How does a small protein hold on to a surface that is both greasy and charged? The site we are looking at is mostly helical, and it mixes exposed aromatic rings with arginines, lysines and glutamates. A binder has to cover those rings while meeting the charges beside them. Our target is an ANR family transcriptional regulator from Pasteurella skyensis, possibly just one domain of it.

Here is the target: MSGIVQSANATIKKQLDAERKATYIYVAKQARDIENQKNERYLEAVNLWRKAAKLARNYKNRIYALNRAEFLEAWGERIYQREKQGL

And here is the starting design, a minibinder of 91 residues: SDEEKIEKSLDRLLEIAKAAKKDDVDKEIEEQMKITFDDEFEFIIDEFGDKLSKKTLEKIKDVLEKFKKNMGSEEIVDKQLKAVDKLLEKQ

Co-folded model of the target and the binder:
Amino acid sequence: MSGIVQSANATIKKQLDAERKATYIYVAKQARDIENQKNERYLEAVNLWRKAAKLARNYKNRIYALNRAEFLEAWGERIYQREKQGL
Amino acid sequence: SDEEKIEKSLDRLLEIAKAAKKDDVDKEIEEQMKITFDDEFEFIIDEFGDKLSKKTLEKIKDVLEKFKKNMGSEEIVDKQLKAVDKLLEKQ
């Protein structure tokens, strides 16, 4: 009984972890980590923010993610070039 | 074109500031949102500086004050508000 219950709990935890990784929160965190590099990968962050927006279940999270994607599309190249120059 | 991009960025930030009544993301993401907003204001102010019109500077200030009220990013917001006020004095 105890071993079977612990095994089922571990399986459920893996399933919940996988579902969490497909959530808005996880995808937005990945997008943020990439954008913080301030390099040529900002386009990957744009794509991840747009993915996060599709996963968002409330208006605030969706418009936030879209704002991040649009900001990086508008300014990402300038941010990258500034960072290369040490500005 | 840069002025248009700045205006669109500020309009989006203003919409978020107005909607920021309750954050239903977890605490870690909430902290990242604060950092993100501070970075966007810092970029606009640092990149364009004295090229920003008085109208744009006043809009930046309005949006910053709404973020301070609603998001609690006081240290960075106060720094950026001081920078905006200094730029406004040059107008």

All the structures and binding effects you will meet come from prediction, so treat them as presumably reasonable guesses that nobody has measured. Each variant carries one mutation and is compared with the parent, the best design at that point.

## Glu40 to arginine

Within the binder, the E40R change is predicted to decrease affinity for the target. Glu40, on the binder's second helix, forms a salt bridge with target Arg68, hydrogen-bonds to Asn67 and packs against Phe71. Arginine would put one positive charge against another, a plausible cause, though the variant has no reliable pose to inspect. We keep Glu40.

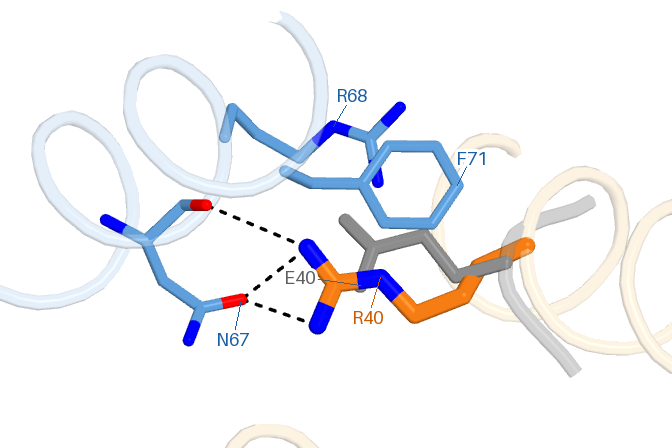
E40R near target Asn67, Arg68 and Phe71, with the old side chain in gray, the new one in orange and target residues in blue. Only one of the repeated predictions is pictured each time, with dashes for its possible hydrogen bonds; only those that persist from model to model count as bonds in the text.

## Phe48 to proline

Under F48P, binding is expected to be worse. The binder's Phe48, further along the same helix, rests against target Trp75. With proline, the placement of the binder becomes uncertain. Proline lacks a backbone NH and may distort the helix, so we cannot yet say whether the ring itself matters.

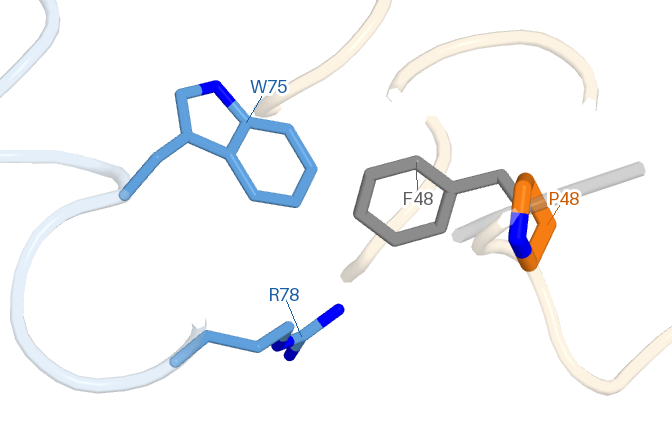
F48P beside target Trp75 and Arg78.

## Lys5 to glutamate

The K5E variant's predicted engagement with the target remains about steady. Lys5, on the binder's first helix, lies against target Ala74 and Trp75, and glutamate keeps the Trp75 contact. The sign of the charge seems to matter little here. The starting design remains the parent.

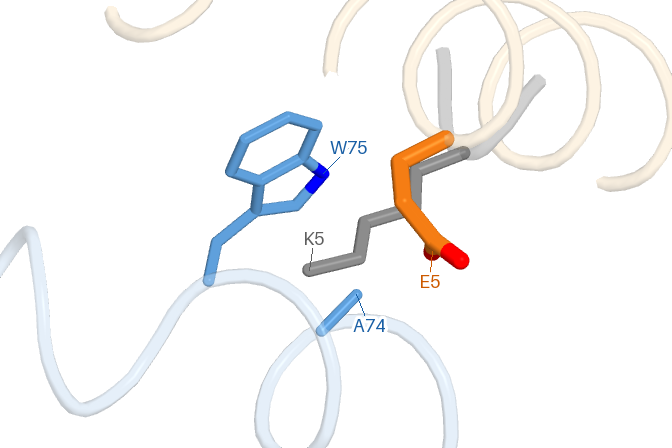
K5E with target Ala74 and Trp75.

## Asp39 to glutamate

Introducing D39E greatly raises the predicted affinity. Both acids, on the binder's second helix, form a salt bridge with target Arg32, and the longer glutamate even comes close to a like charge, Glu35.

So where is the gain? Elsewhere, the backbones of binder Ala20 and Asp23 now hydrogen-bond to target Lys60, and binder Thr36 packs against Arg32 while giving up its hydrogen bond to Tyr64. Perhaps one extra methylene lets the binder settle differently while preserving the salt bridge. D39E becomes the parent.

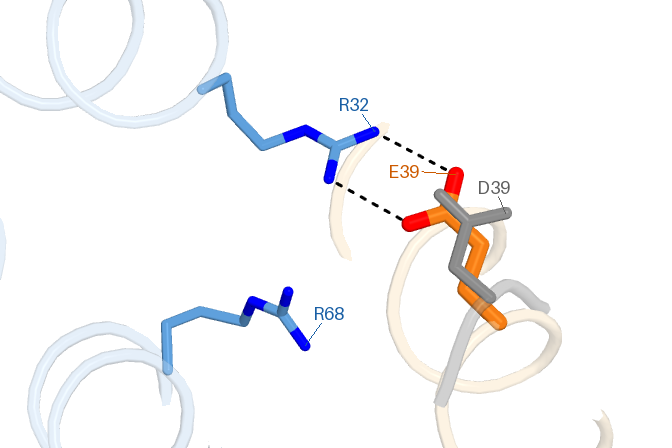
D39E with target Arg32 and Arg68.

## Phe48 to serine

For F48S, the predicted outcome is little change in affinity. In this parent, binder Phe48 packs against target Trp75 and Arg78, whereas serine only grazes Trp75. The ring looks dispensable, which suggests that proline's trouble lies in the backbone. With nothing gained, Phe48 stays.

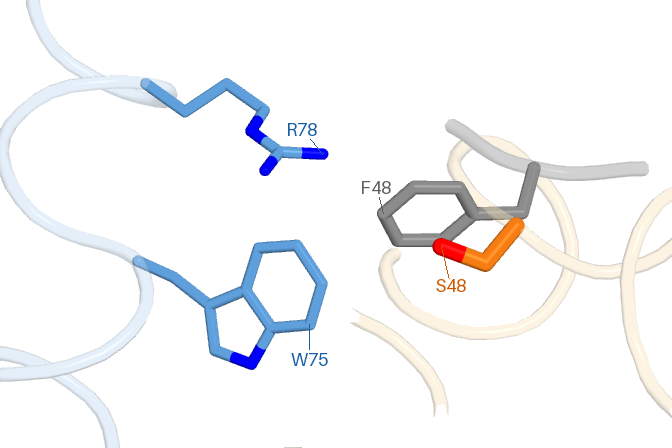
F48S next to target Trp75 and Arg78.

## Asp23 to tyrosine

Following D23Y, the modelled complex shows impaired binding. Asp23, in the loop between the binder's first two helices, packs against target Lys60 and hydrogen-bonds to it through the backbone. Tyrosine merely brushes Asn58 and Lys60. A small acid probably suits a loop beside a lysine better than a bulky ring does.

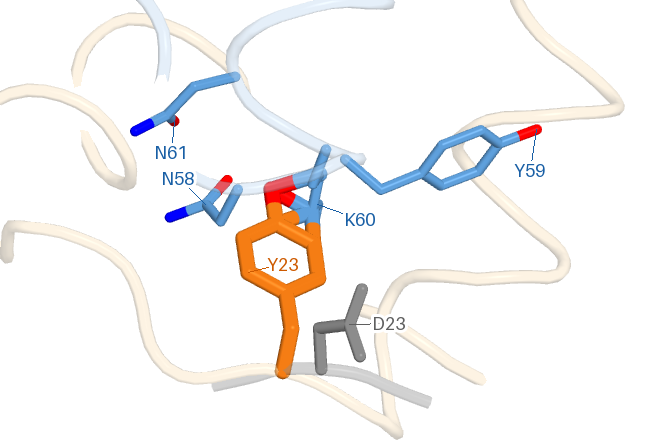
D23Y by target Asn58, Tyr59, Lys60 and Asn61.

## Glu28 to lysine

The E28K change sharply decreases the binder's computed affinity. Glu28, early in its second helix, forms a salt bridge with target Lys29, while the new lysine finds no lasting partner. Binder Ile16, Thr36 and Phe37 also lose packing contacts. We have apparently swapped attraction for repulsion, and the effect spreads.

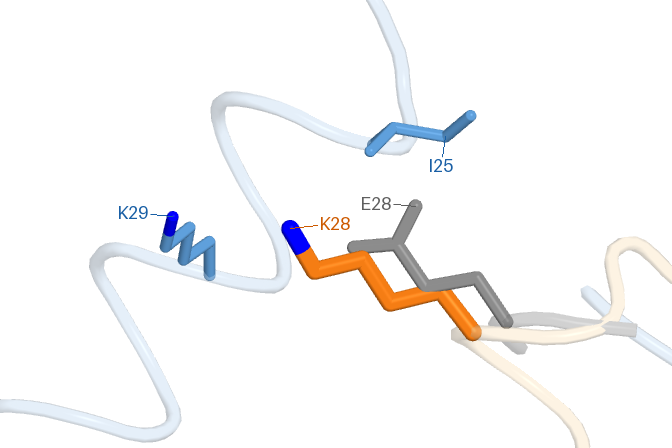
E28K with target Ile25 and Lys29.

## Phe43 to isoleucine

Under F43I, predicted binding is much worse. Phe43, on the binder's second helix, nestles among target Phe71, Trp75, Arg78, Ile79 and Arg82. Isoleucine reaches only Phe71 and Ile79. Being hydrophobic is apparently not enough, and the broad, flat ring seems necessary to span this patch.

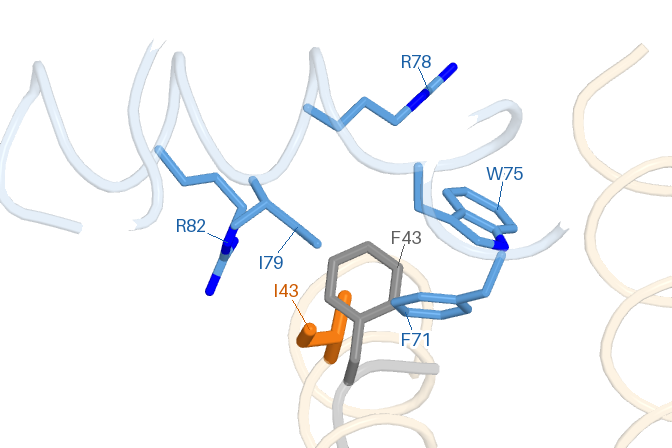
F43I among target Phe71, Trp75, Arg78, Ile79 and Arg82.

## Phe48 to aspartate

The F48D variant's engagement with the target is expected to fade markedly. The binder's ring no longer lies on target Trp75 and Arg78, and no trustworthy pose emerges. You might expect an acid to welcome a nearby arginine, and serine shows that the ring can go, so the contacts do not explain this. Aspartate may destabilize the helix, particularly next to the binder's own Glu47.

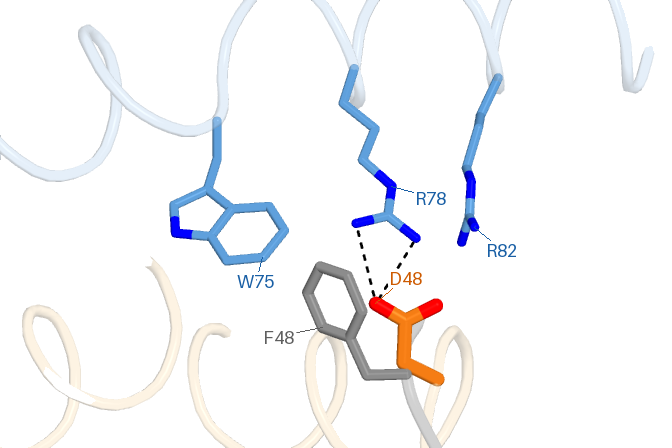
F48D near target Trp75, Arg78 and Arg82.

## Arg12 to phenylalanine

Introducing R12F lowers the predicted affinity. Arg12, on the binder's first helix, hydrogen-bonds to target Asn67 and forms a salt bridge with Glu70. Phenylalanine packs against both, and against Ile63 and Leu66, but can make neither polar bond. The wider packing seemingly fails to repay that loss.

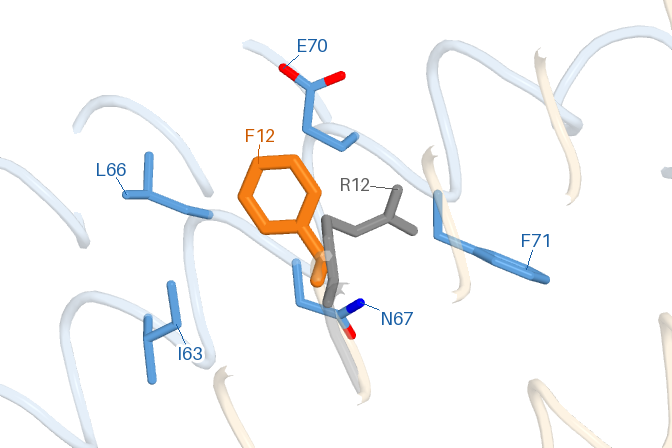
R12F with target Ile63, Leu66, Asn67, Glu70 and Phe71.

## Phe43 to glutamine

For F43Q, the prediction is a large loss of affinity. A flexible amide replaces the binder's ring in the patch around target Phe71, Trp75 and Ile79, and the binder can no longer be placed with confidence. Taken with isoleucine, this points to a need for a large aromatic side chain.

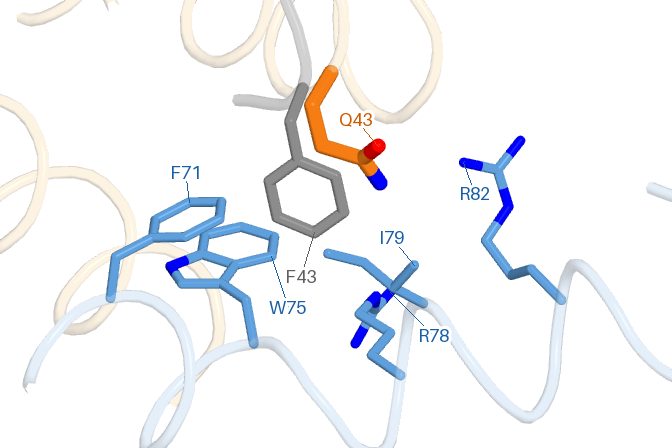
F43Q with target Phe71, Trp75, Arg78, Ile79 and Arg82.

## Met33 to isoleucine

Following M33I, the computed complex shows severely impaired binding. Met33, on the binder's second helix, packs against target Lys60 and Tyr64, while isoleucine holds no steady contact. The salt bridge from binder Glu28 to target Lys29 disappears too. A shorter side chain, branched near the backbone, probably lacks methionine's reach and flexibility.

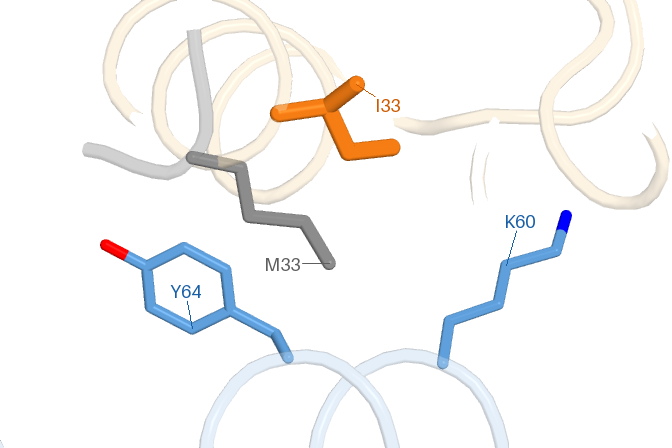
M33I beside target Lys60 and Tyr64.

## Lys5 to tryptophan

Within the binder, K5W strongly decreases predicted affinity. In this parent, Lys5 packs against target Trp75 and hydrogen-bonds to the backbone of Ala74. Tryptophan packs against both without that bond. Since glutamate was tolerated in the starting design, bulk is a likelier cause than lost positive charge. The ring may nudge the first helix, as binder Ser9 and Arg12 lose their hydrogen bonds to target Trp75 and Asn67.

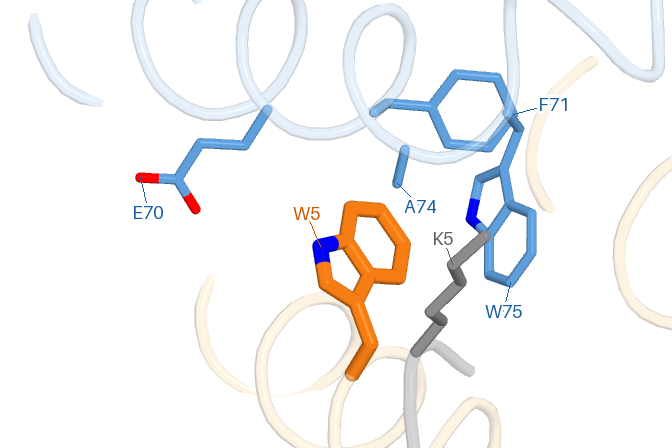
K5W with target Glu70, Phe71, Ala74 and Trp75.

## Lys5 to tyrosine

Under K5Y, binding is expected to be far worse. Tyrosine also packs against target Ala74 and Trp75 without bonding to the backbone, and binder Ser9 and Arg12 lose the same hydrogen bonds. Two rings with the same pattern suggest that this position prefers a slender, flexible side chain.

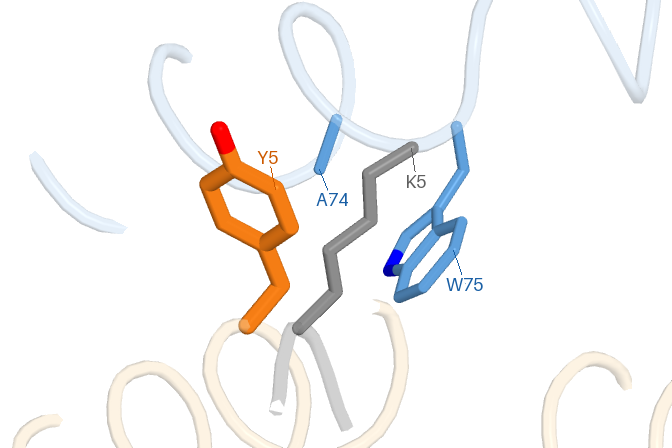
K5Y against target Ala74 and Trp75.

## Thr36 to tryptophan

The T36W variant's modelled engagement with the target fades steeply. Thr36, in the middle of the binder's second helix, fits among target Arg32, Tyr64 and Arg68. Tryptophan loses all three and packs against Asn67 instead, while binder Ser9, Asp23 and Glu28 lose polar contacts. The space is probably too tight, forcing the binder to shift.

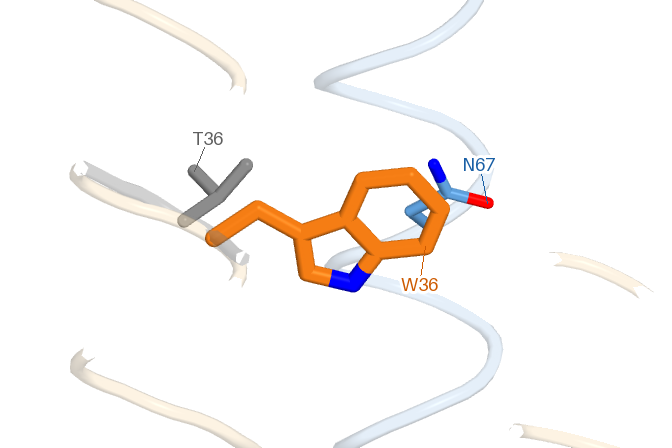
T36W near target Asn67, with the old binder laid onto the new pose.

## Gln32 to methionine

Introducing Q32M raises the predicted affinity. Gln32, on the binder's second helix, makes only glancing contact with target Arg32 and Tyr64. Methionine packs against both, adds Ala28 and Lys29, and hydrogen-bonds to Tyr64 through its backbone. Binder Glu15, Asp26 and Glu28 gain packing too, although Asp23 loses its backbone bond to target Lys60.

A flexible, nonpolar chain seems to suit this spot, lined by an alanine, a ring and the carbon stems of charged residues. Q32M joins D39E in the new parent.

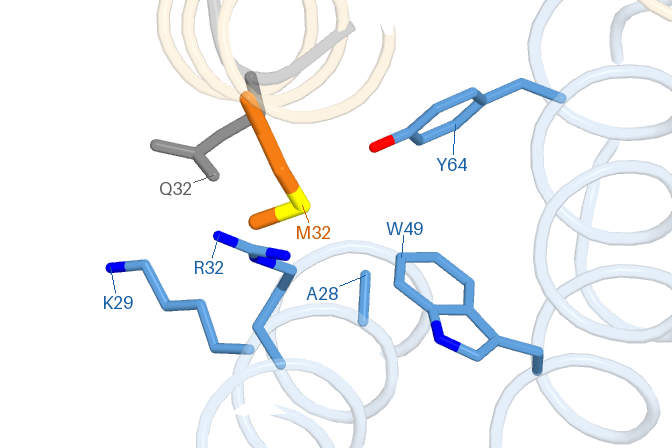
Q32M among target Ala28, Lys29, Arg32, Trp49 and Tyr64.

## Phe48 to leucine

For F48L, predicted affinity is about the same. Leucine keeps the binder's contact with target Trp75 but loses Arg78, and neighboring Glu47 loses its salt bridge to that arginine. As with serine, this edge of the interface appears able to spare some contacts. The parent stands.

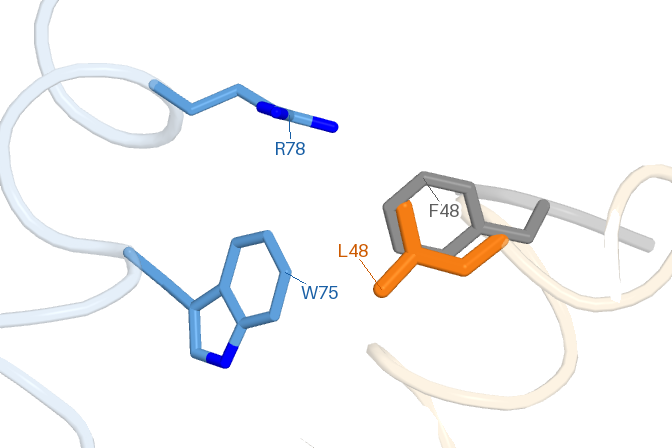
F48L with target Trp75 and Arg78.

## Lys22 to aspartate

Following K22D, the complex shows essentially unchanged predicted binding. Neither lysine nor aspartate at this binder loop position makes sustained contact with the target, which probably explains why reversing the charge matters so little. We leave this mutation behind.

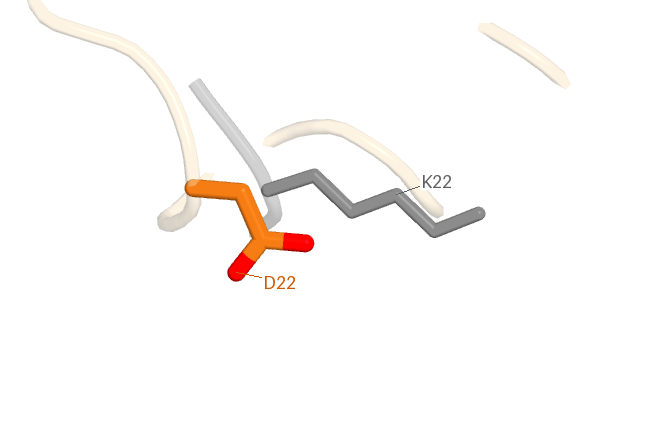
K22D, with no target residue close enough to be drawn.

## What this target asks for

The best design overall is D39E+Q32M. It has a confidently modelled interface and is predicted to bind far better than the starting design.

Here is its sequence: SDEEKIEKSLDRLLEIAKAAKKDDVDKEIEEMMKITFDEEFEFIIDEFGDKLSKKTLEKIKDVLEKFKKNMGSEEIVDKQLKAVDKLLEKQ

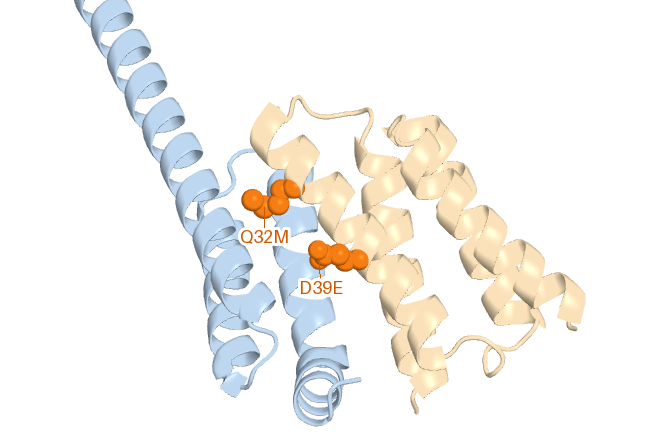
The whole final complex, with the target in pale blue, the binder in pale orange and the side chains that differ from the start as orange spheres.

The predictions favor a binder whose second helix carries most of the interface. They call for an aromatic ring at position 43, over target Phe71, Trp75 and Ile79, for flexible methionines at 32 and 33 around target Tyr64, and for a compact residue such as threonine at 36.

Around that packing, they favor matched charges. Binder glutamates at 28, 39 and 40 meet target Lys29, Arg32 and Arg68, with glutamate clearly preferred to aspartate at 39. From the first helix, binder Arg12 meets target Glu70, and in the loop, Asp23 sits against target Lys60.

They disfavor positive charge at binder positions 28 and 40, bulky rings at 5, 12, 23 and 36, isoleucine at 33, and isoleucine or glutamine at 43. There is more freedom in the charge at 5 and 22, and position 48 accepts phenylalanine, leucine or serine, though not proline or aspartate. Both predicted gains come from modest changes in the length or polarity of a side chain that already faces the target.